# Editing a nanobody against a six-bladed beta-propeller from Desulfurobacteriaceae

The target, a six-bladed beta-propeller that may be one domain of a larger protein: MRSFLLLIFTLLAIFKADARAGEIEGNWKFPSDIAVSNGKLYVVDGLNNRIAVYDLYGDHLTDIKSDSPFGIFVHDGVLYVVSQKGKLTIMDETGNVEESLNLRGRPIDVVKLGGKLFITNGKRQTIDIYDLSGNLIKSIGGKGTAPGNFVGVFLESSSKDTLFVVDSVNARIQEFDKNGSFIRSFGKFGIEEGNLFRPKGVAYCGNGKLVVSDAITGSVQLFNIYGGFEDVIAEGLHYPTAVACYKGEVFVLEPLKNRVLTFKVQGVK

The starting nanobody: QLQLVESGGGLVQAGGSMRLSCAASRNFSVLLFGWHRQAPGKQRELVAKIEDGVGNYADSVKGRFTISRDNTKNTVYLQMNSLKVEDTAVYYCAAVNRLTGRQYWGQGTQVTVSS

Predicted structure:
């Protein structure tokens, strides 16, 4: 098993060369999140107060103005965008604002699941659950290492039934149901294949597949939804963070290189 | 310019205890710290990590080793209890900038556990 902390004379940052499909570049400032929907890549370029939009061939289509965006979720032509300043903006694909909601704490990411909004909150180390009118239904988690608690809560993703949340410092992914009840966690601490060191991104990719990035080991790995390791999608990446899946491809943000890499992966939707 | 200097290694009998120290030349809030080890003829392996007061441990050392950090002294410790012959290795202190992934390594300190 290879260690990403081995140096010297090994020649490889090894991409799986037969899986890499391409890259999309932009002129961003530390982009924080991505989404892929309806043939478009959305890049959260919050220090430039925008969401930059590309087709999947890499052509820049438009910019959507947004005040300091950090996290994004896109579904059925609707963009859900959170700012760490405590705001959720719901807009169409052209950037027309349909609604703005106040959020508490320091929002990081958003998912709509089961008719509710699940917002990771970095200040409280919680998942805050709102209805679509902006009323806080409940808050789950809190700072800690016990199941259901977080240290370094970050990006999230969902299947139609459950939520997956990065718990970065605890080196794990945690899963919750639509009501916010803890289901399970996975992530064996380590730097070898199948292990997590400091995960930053998670994507549910259909067919019971999860994709997890680790910004420090430079890896992107495939797991089943029970946490069973299946494959290494990429290794040797430079600080990979947000991930997304679209039509058999995995998209990986490298914010320090201002690019999104793409990989063809068997079994993902 | 960050420098890491390990100390505290040496010879110890199986079942004994030892504490390693790692002095860091700077205190950057963005650093996480870890200990790695390399036994003769083996690959270097991760032993423990500390970030924001949270320790994570490799399975081979869980329950026996404790990583801690004293920010006032810019020092990271590895308390090693119930030592086994298999713990014999060169132990390296490492730091990682969690925002850039840049890594820093100490020179290593030998730990030898005799039966």
């Amino acid at each position: 098993m290879r260690s990403f902390l081995l140096l010297i004379f090994t020649l490889l940052a090894i991409f799986k060369a037969d899986a890499r499909a391409g890259e999309i570049e932009g002129n961003w400032k530390f982009p924080s999140d991505i989404a892929v929907s309806n043939g478009k890549l959305y890049v959260v370029d919050g220090l430039n107060n925008r969401i930059a939009v590309y087709d999947l061939y890499g052509d820049h289509l438009t910019d959507i103005k947004s005040d300091s965006p950090f996290g994004i979720f896109v579904h059925d032509g609707v963009l859900y965008v959170v700012s760490q300043k405590g705001k959720l903006t719901i807009m169409d694909e052209t950037g027309n604002v349909e609604e703005s909601l106040n959020l508490r704490g320091r929002p990081i990411d958003v998912v709509k699941l089961g008719g509710k909004l699940f917002i990771t909150n970095g200040k409280r180390q919680t998942i805050d659950i709102y209805d679509l009118s902006g009323n806080l239904i409940k808050s789950i988690g809190g700072k800690g290492t016990a199941p259901g608690n977080f240290v370094g809560v970050f990006l999230e993703s969902s299947s139609k039934d459950t939520l997956f949340v990065v718990d970065s410092v605890n080196a794990r992914i945690q899963e919750f149901d639509k009501n916010g009840s803890f289901i399970r966690s996975f992530g064996k601490f380590g730097i070898e294949e199948g292990n997590l060191f400091r995960p930053k991104g998670v994507a549910y990719c259909g067919n019971g597949k999860l994709v997890v990035s680790d910004a420090i080991t430079g890896s992107v790995q495939l797991f089943n939804i029970y946490g069973g390791f299946e494959d290494v999608i990429a290794e040797g990446l430079h600080y990979p963070t947000a991930v997304a899946c679209y039509k058999g491809e995995v998209f990986v943000l490298e914010p320090l290189k201002n690019r999104v890499l793409t990989f063809k992966v068997q079994g993902v939707k | 310019q960050l420098q890491l200097v390990e100390s505290g290694g040496g010879l110890v009998q199986a079942g004994g205890s030892m504490r390693l120290s790692c002095a860091a030349s700077r205190n950057f809030s963005v650093l996480l710290f870890g200990w790695h080890r390399q036994a003769p003829g083996k690959q270097r392996e991760l032993v423990a990590k500390i970030e924001d007061g949270v320790g994570n441990y490799a399975d081979s050392v869980k329950g026996r080793f404790t990583i801690s950090r004293d920010n006032t002294k810019n020092t990271v410790y590895l308390q090693m209890n119930s030592l086994k012959v298999e713990d014999t290795a060169v132990y390296y202190c490492a730091a990682v900038n969690r925002l850039t992934g840049r890594q820093y390594w100490g020179q290593g300190t030998q730990v030898t556990v005799s039966s």

The site is made mostly of loops. Target Phe189 and Phe197 offer aromatic surfaces, Val151, Val169 and Ile216 offer aliphatic ones, and Lys188 and Arg198 carry positive charge. The nanobody meets them with its framework and its three binding loops, CDR1, CDR2 and CDR3. Numbering runs sequentially along each chain and follows no antibody scheme.

All structures and binding effects here are computed, not measured, and may be mistaken. Each variant is made from and compared with the current lead, initially the starting nanobody.

## The loops around target Val169, Arg198 and Tyr239

T100V, in CDR3, is predicted to impair binding severely. Binder Thr100 only grazes target His238, Tyr239 and Leu256, yet with valine the nanobody cannot be placed reliably. The edit swaps a hydroxyl for a methyl, and such faint contacts do not explain so large an effect.

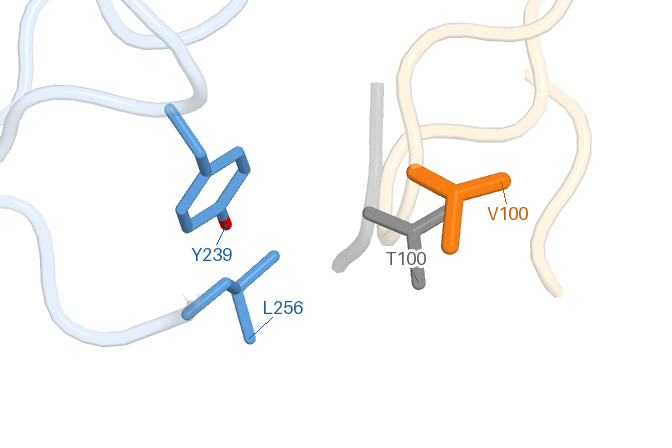
T100V beside target Tyr239 and Leu256, with the old side chain in gray, the new one in orange and target residues in blue. These views use one predicted model apiece and draw its polar contacts as dashes; the description keeps to bonds found in a majority of the models.

The CDR2 edit V54Q ranks far lower than the current lead. Binder Val54 rests against target Thr145, Val151 and Val169, while the glutamine variant has no dependable pose. A longer, polar side chain probably fits poorly on this largely nonpolar patch.

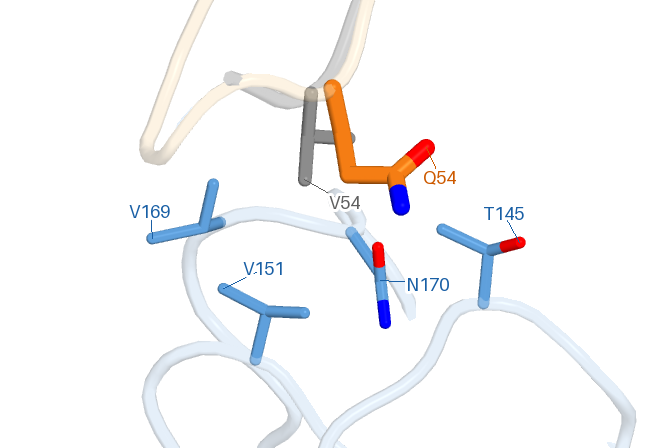
V54Q laid onto the earlier design's pose, with target Thr145, Val151, Val169 and Asn170.

With E51R/R98K, the nanobody is expected to be a much weaker binder. In the current lead, CDR2 Glu51 forms a salt bridge with target Arg198, while CDR3 Arg98 lies against that same arginine and hydrogen-bonds through its backbone to target Tyr239. The variant's placement is uncertain. Reversing the charge at 51 plausibly turns attraction into repulsion, but neither edit is tested alone.

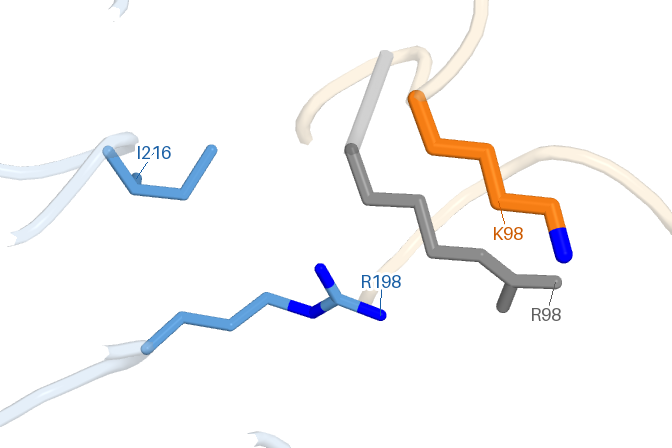
R98K laid onto the earlier design's pose, with target Arg198 and Ile216.

L32F/T100Y is predicted to be very harmful. Binder Leu32, in CDR1, sits against target Phe197, and binder Thr100 skims the edge of the site. With both made aromatic, no convincing complex emerges. Crowding is possible, though it could come from either position.

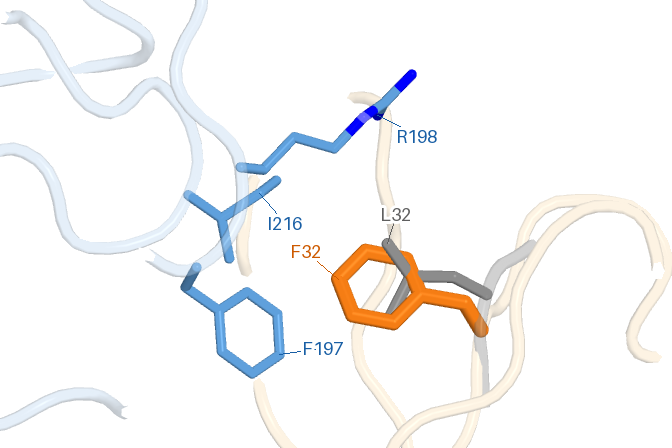
L32F with target Phe197, Arg198 and Ile216.

E51A on its own is predicted to diminish binding sharply. Alanine lacks both the charge that pairs with target Arg198 and most of the side chain that leans on target Val169, and the variant finds no settled pose. This suggests that the glutamate is an important anchor. The starting nanobody remains the current lead.

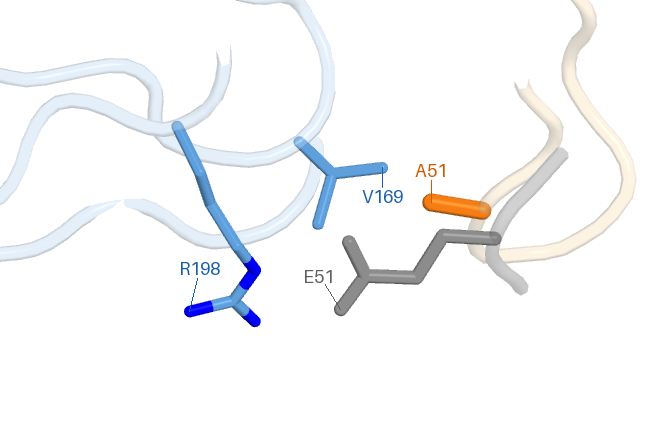
E51A laid onto the earlier design's pose, with target Val169 and Arg198.

## CDR2 beside target Phe189

Y57F ranks higher and becomes the current lead. The edit removes a hydroxyl from a CDR2 ring that only brushes target Phe189, both before and after. The contacts offer no explanation for the gain.

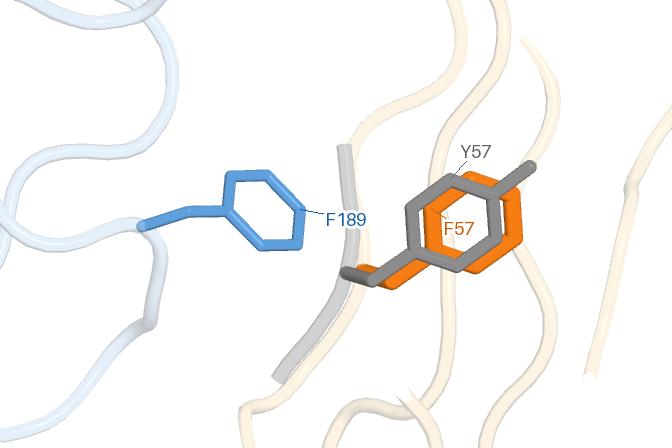
Y57F beside target Phe189.

Next door, N56D is predicted to impair binding greatly. Binder Asn56 hydrogen-bonds to the backbone of target Val169 and lies against target Phe189, whereas the aspartate variant cannot be positioned with confidence. Aspartate has a similar shape, but its side chain cannot donate a hydrogen bond, and its charge may be costly to bury beside a ring.

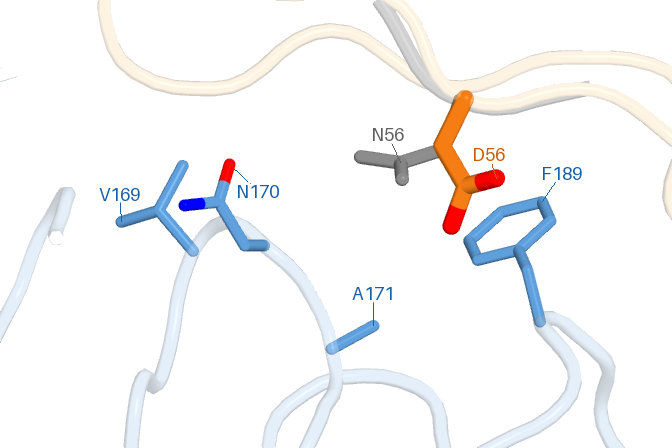
N56D laid onto the earlier design's pose, with target Val169, Asn170, Ala171 and Phe189.

## CDR3 beside target Ile216 and Tyr239

N97D is predicted to improve binding and is carried forward with Y57F. Binder Asn97 has no consistent contact with the target, and Asp97 only just reaches target Ile216. So light a touch hardly accounts for the result, which may instead reflect an effect on the shape of CDR3.

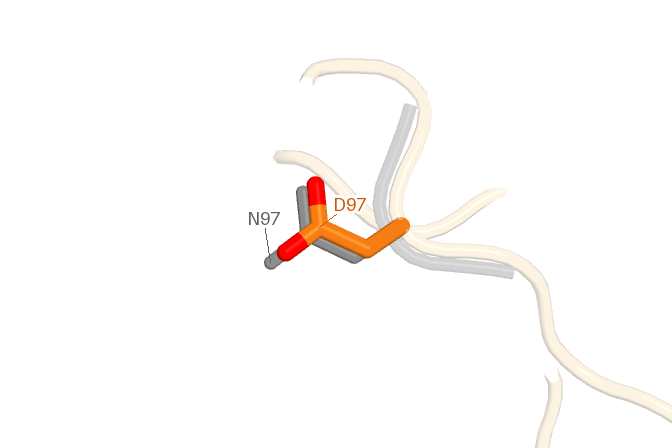
N97D, with no target residue close enough to be drawn.

The F57V/G101I variant is expected to be a stronger binder, and both edits enter the current lead. Binder position 57 still only skims target Phe189. At 101, glycine grazes target Ile216 and Tyr239, whereas isoleucine settles against target Tyr239 and Leu256.

Elsewhere, binder Leu31 gains contact with target Arg198, while binder Arg98 loses its contact with that like-charged residue and its backbone hydrogen bond to target Tyr239. Added hydrophobic packing and reduced repulsion could both contribute, but the gain belongs to the pair of edits.

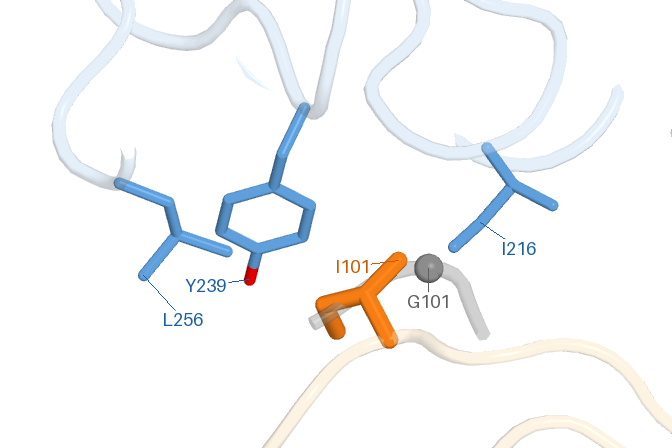
G101I with target Ile216, Tyr239 and Leu256.

## CDR1 and CDR2 along target Phe189, Phe197 and Arg198

N56V ranks lower than the current lead. By now, binder Asn56 rests on target Phe189 without its earlier hydrogen bond. Valine keeps the ring contact, but binder Val54 loses touch with target Thr145. Branching close to the backbone may disturb this stretch of CDR2.

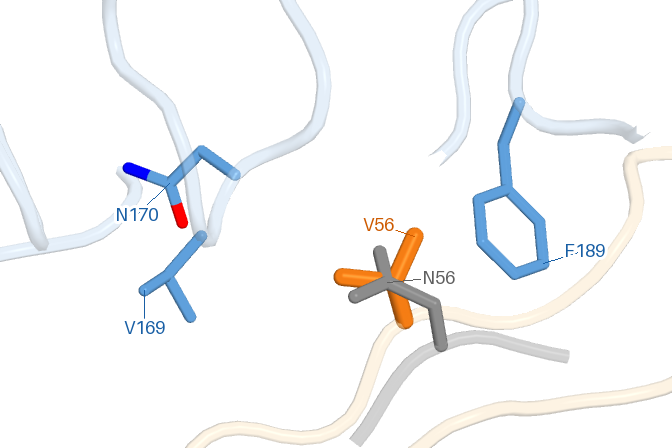
N56V with target Val169, Asn170 and Phe189.

In CDR1, L31I is predicted to be harmful. Both leucine and isoleucine lie against target Arg198, but the nanobody shifts on the target. Since the two side chains are the same size, the position of the branch probably matters to the fit.

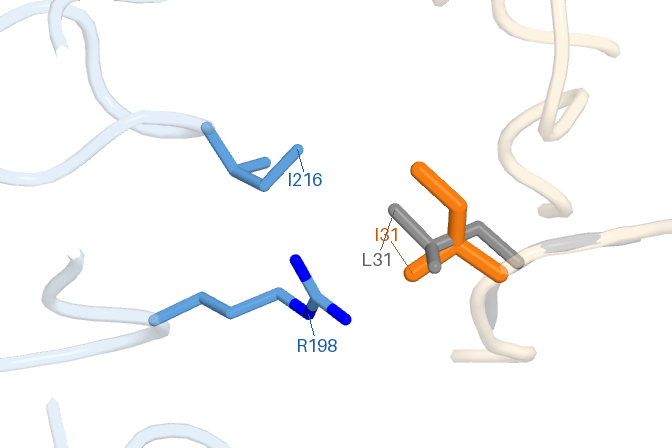
L31I with target Arg198 and Ile216.

N56E is predicted to diminish binding. Glutamate meets target Phe189 just as asparagine does, so the contacts leave the loss unexplained. With aspartate, valine and glutamate all ranking below asparagine, binder position 56 seems to suit a compact, neutral amide.

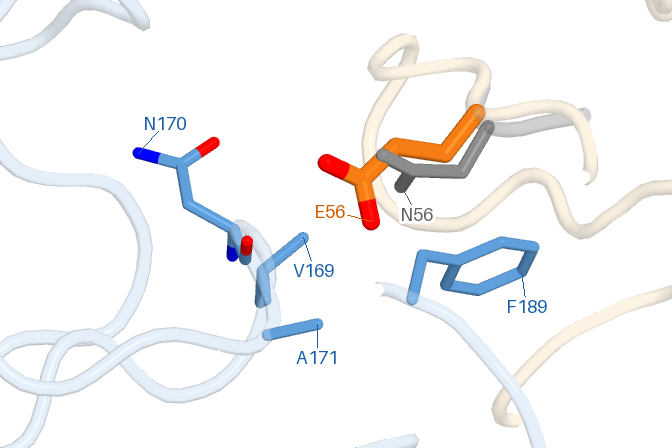
N56E with target Val169, Asn170, Ala171 and Phe189.

G34Y, in CDR1, ranks far lower. Binder Gly34 makes no lasting contact with the target, and the tyrosine variant has no trustworthy placement. There may be no room for a large ring here, either within the nanobody or between the two proteins.

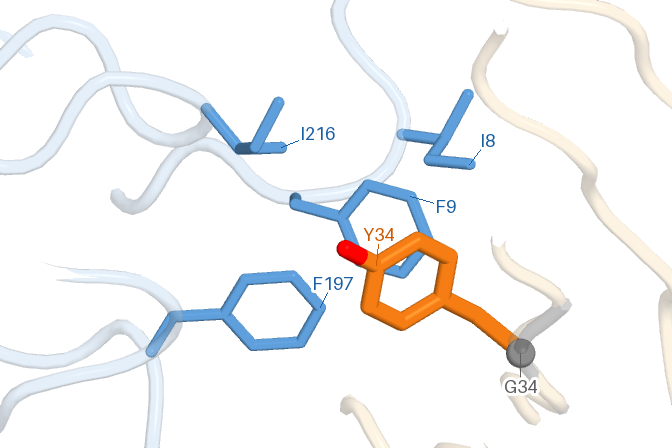
G34Y laid onto the earlier design's pose, with target Ile8, Phe9, Phe197 and Ile216.

The CDR2 edit A58V is predicted to boost binding and joins the current lead. Alanine scarcely reaches target Phe189, while valine sits against it. The two extra methyl groups likely cover more of the ring's nonpolar surface.

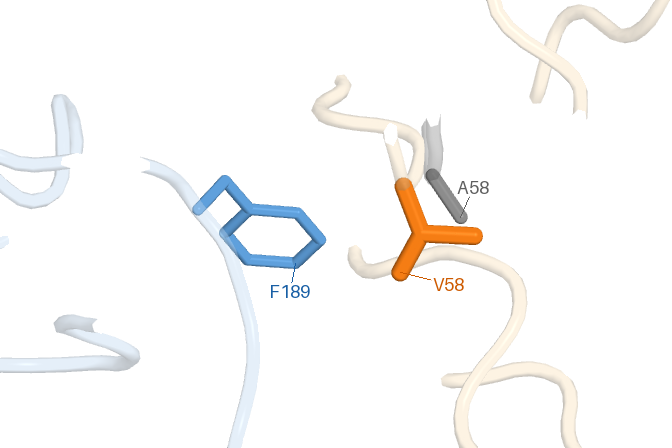
A58V beside target Phe189.

## The CDR3 flank at target Ile216

With I101S, the nanobody is expected to be a weaker binder. In the current lead, Ile101 now lies against target Ile216 and Tyr239, and serine keeps only the tyrosine contact. This single edit suggests that hydrophobic bulk is useful at 101, and isoleucine stays.

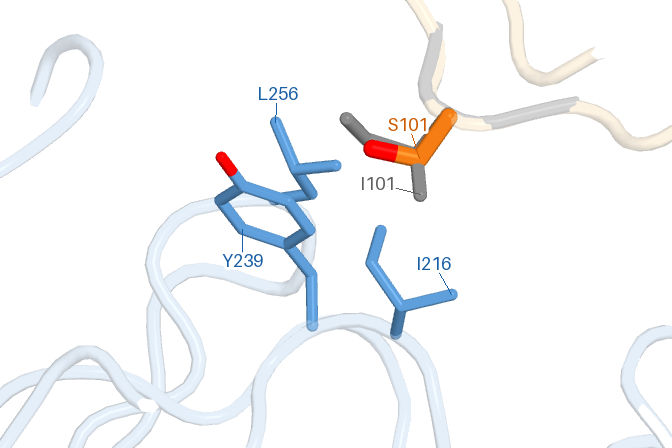
I101S with target Ile216, Tyr239 and Leu256.

V58A/Q103R ranks far below the current lead. Returning binder position 58 to alanine loosens its contact with target Phe189. In CDR3, Gln103 only brushes target Ile216, whereas Arg103 presses against it and hydrogen-bonds to its backbone. Undoing A58V probably explains some of the loss, but the arginine's own effect is not isolated. A new hydrogen bond does not guarantee a higher rank.

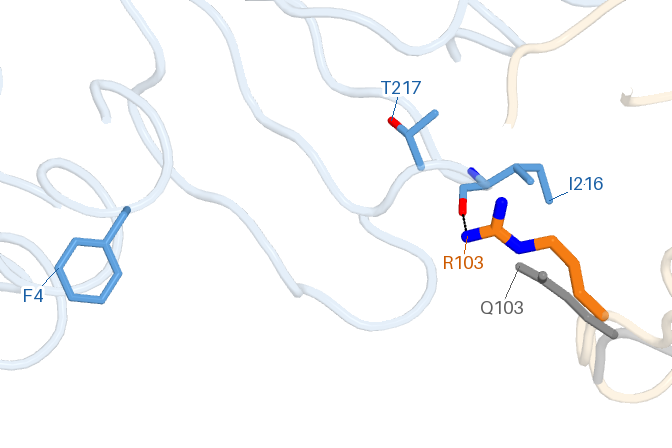
Q103R with target Phe4, Ile216 and Thr217.

## The whole interface

The best design carries Y57V/A58V/N97D/G101I. It ranks far higher than the starting nanobody, and its interface is predicted with confidence.

Its sequence: QLQLVESGGGLVQAGGSMRLSCAASRNFSVLLFGWHRQAPGKQRELVAKIEDGVGNVVDSVKGRFTISRDNTKNTVYLQMNSLKVEDTAVYYCAAVDRLTIRQYWGQGTQVTVSS

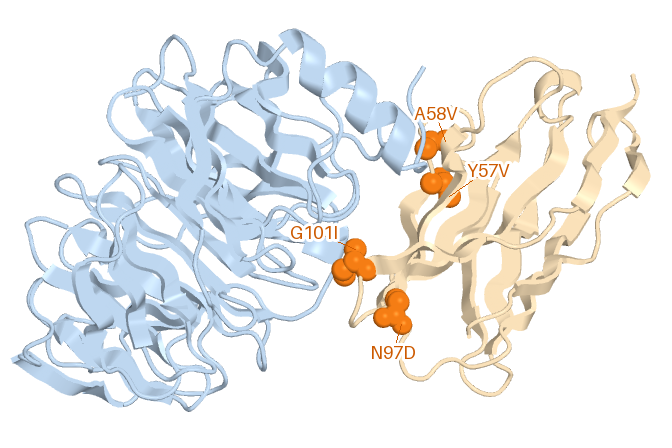
The final complex, with the target in pale blue, the binder in pale orange and side chains that differ from the start as orange spheres.

The predictions favor a binder that covers this target's nonpolar surfaces with aliphatic side chains. Binder Leu32 and framework Leu46 meet target Phe197, while binder Leu46 and Val58 meet target Phe189. Binder Val54 fits the patch around target Val151 and Val169. In CDR3, Val96 and Ile101 cover target Ile216, with the isoleucine also reaching target Tyr239.

Around this packing, the favored design sets acids opposite the target's positive charges: binder Glu51, Asp52 and Asp59 pair with target Arg198, Lys143 and Lys188, respectively, though only Glu51 is tested by edits. Binder Lys49 hydrogen-bonds to the target backbone at Val169 and Phe197. The predictions also prefer leucine at binder position 31, asparagine at 56 and, for reasons the contacts do not reveal, aspartate at 97 and threonine at 100.

They disfavor removing the acid at binder position 51, placing a long polar side chain at 54, putting an acid or valine at 56, adding a bulky ring at 34, and shrinking the hydrophobic side chains at 58 and 101.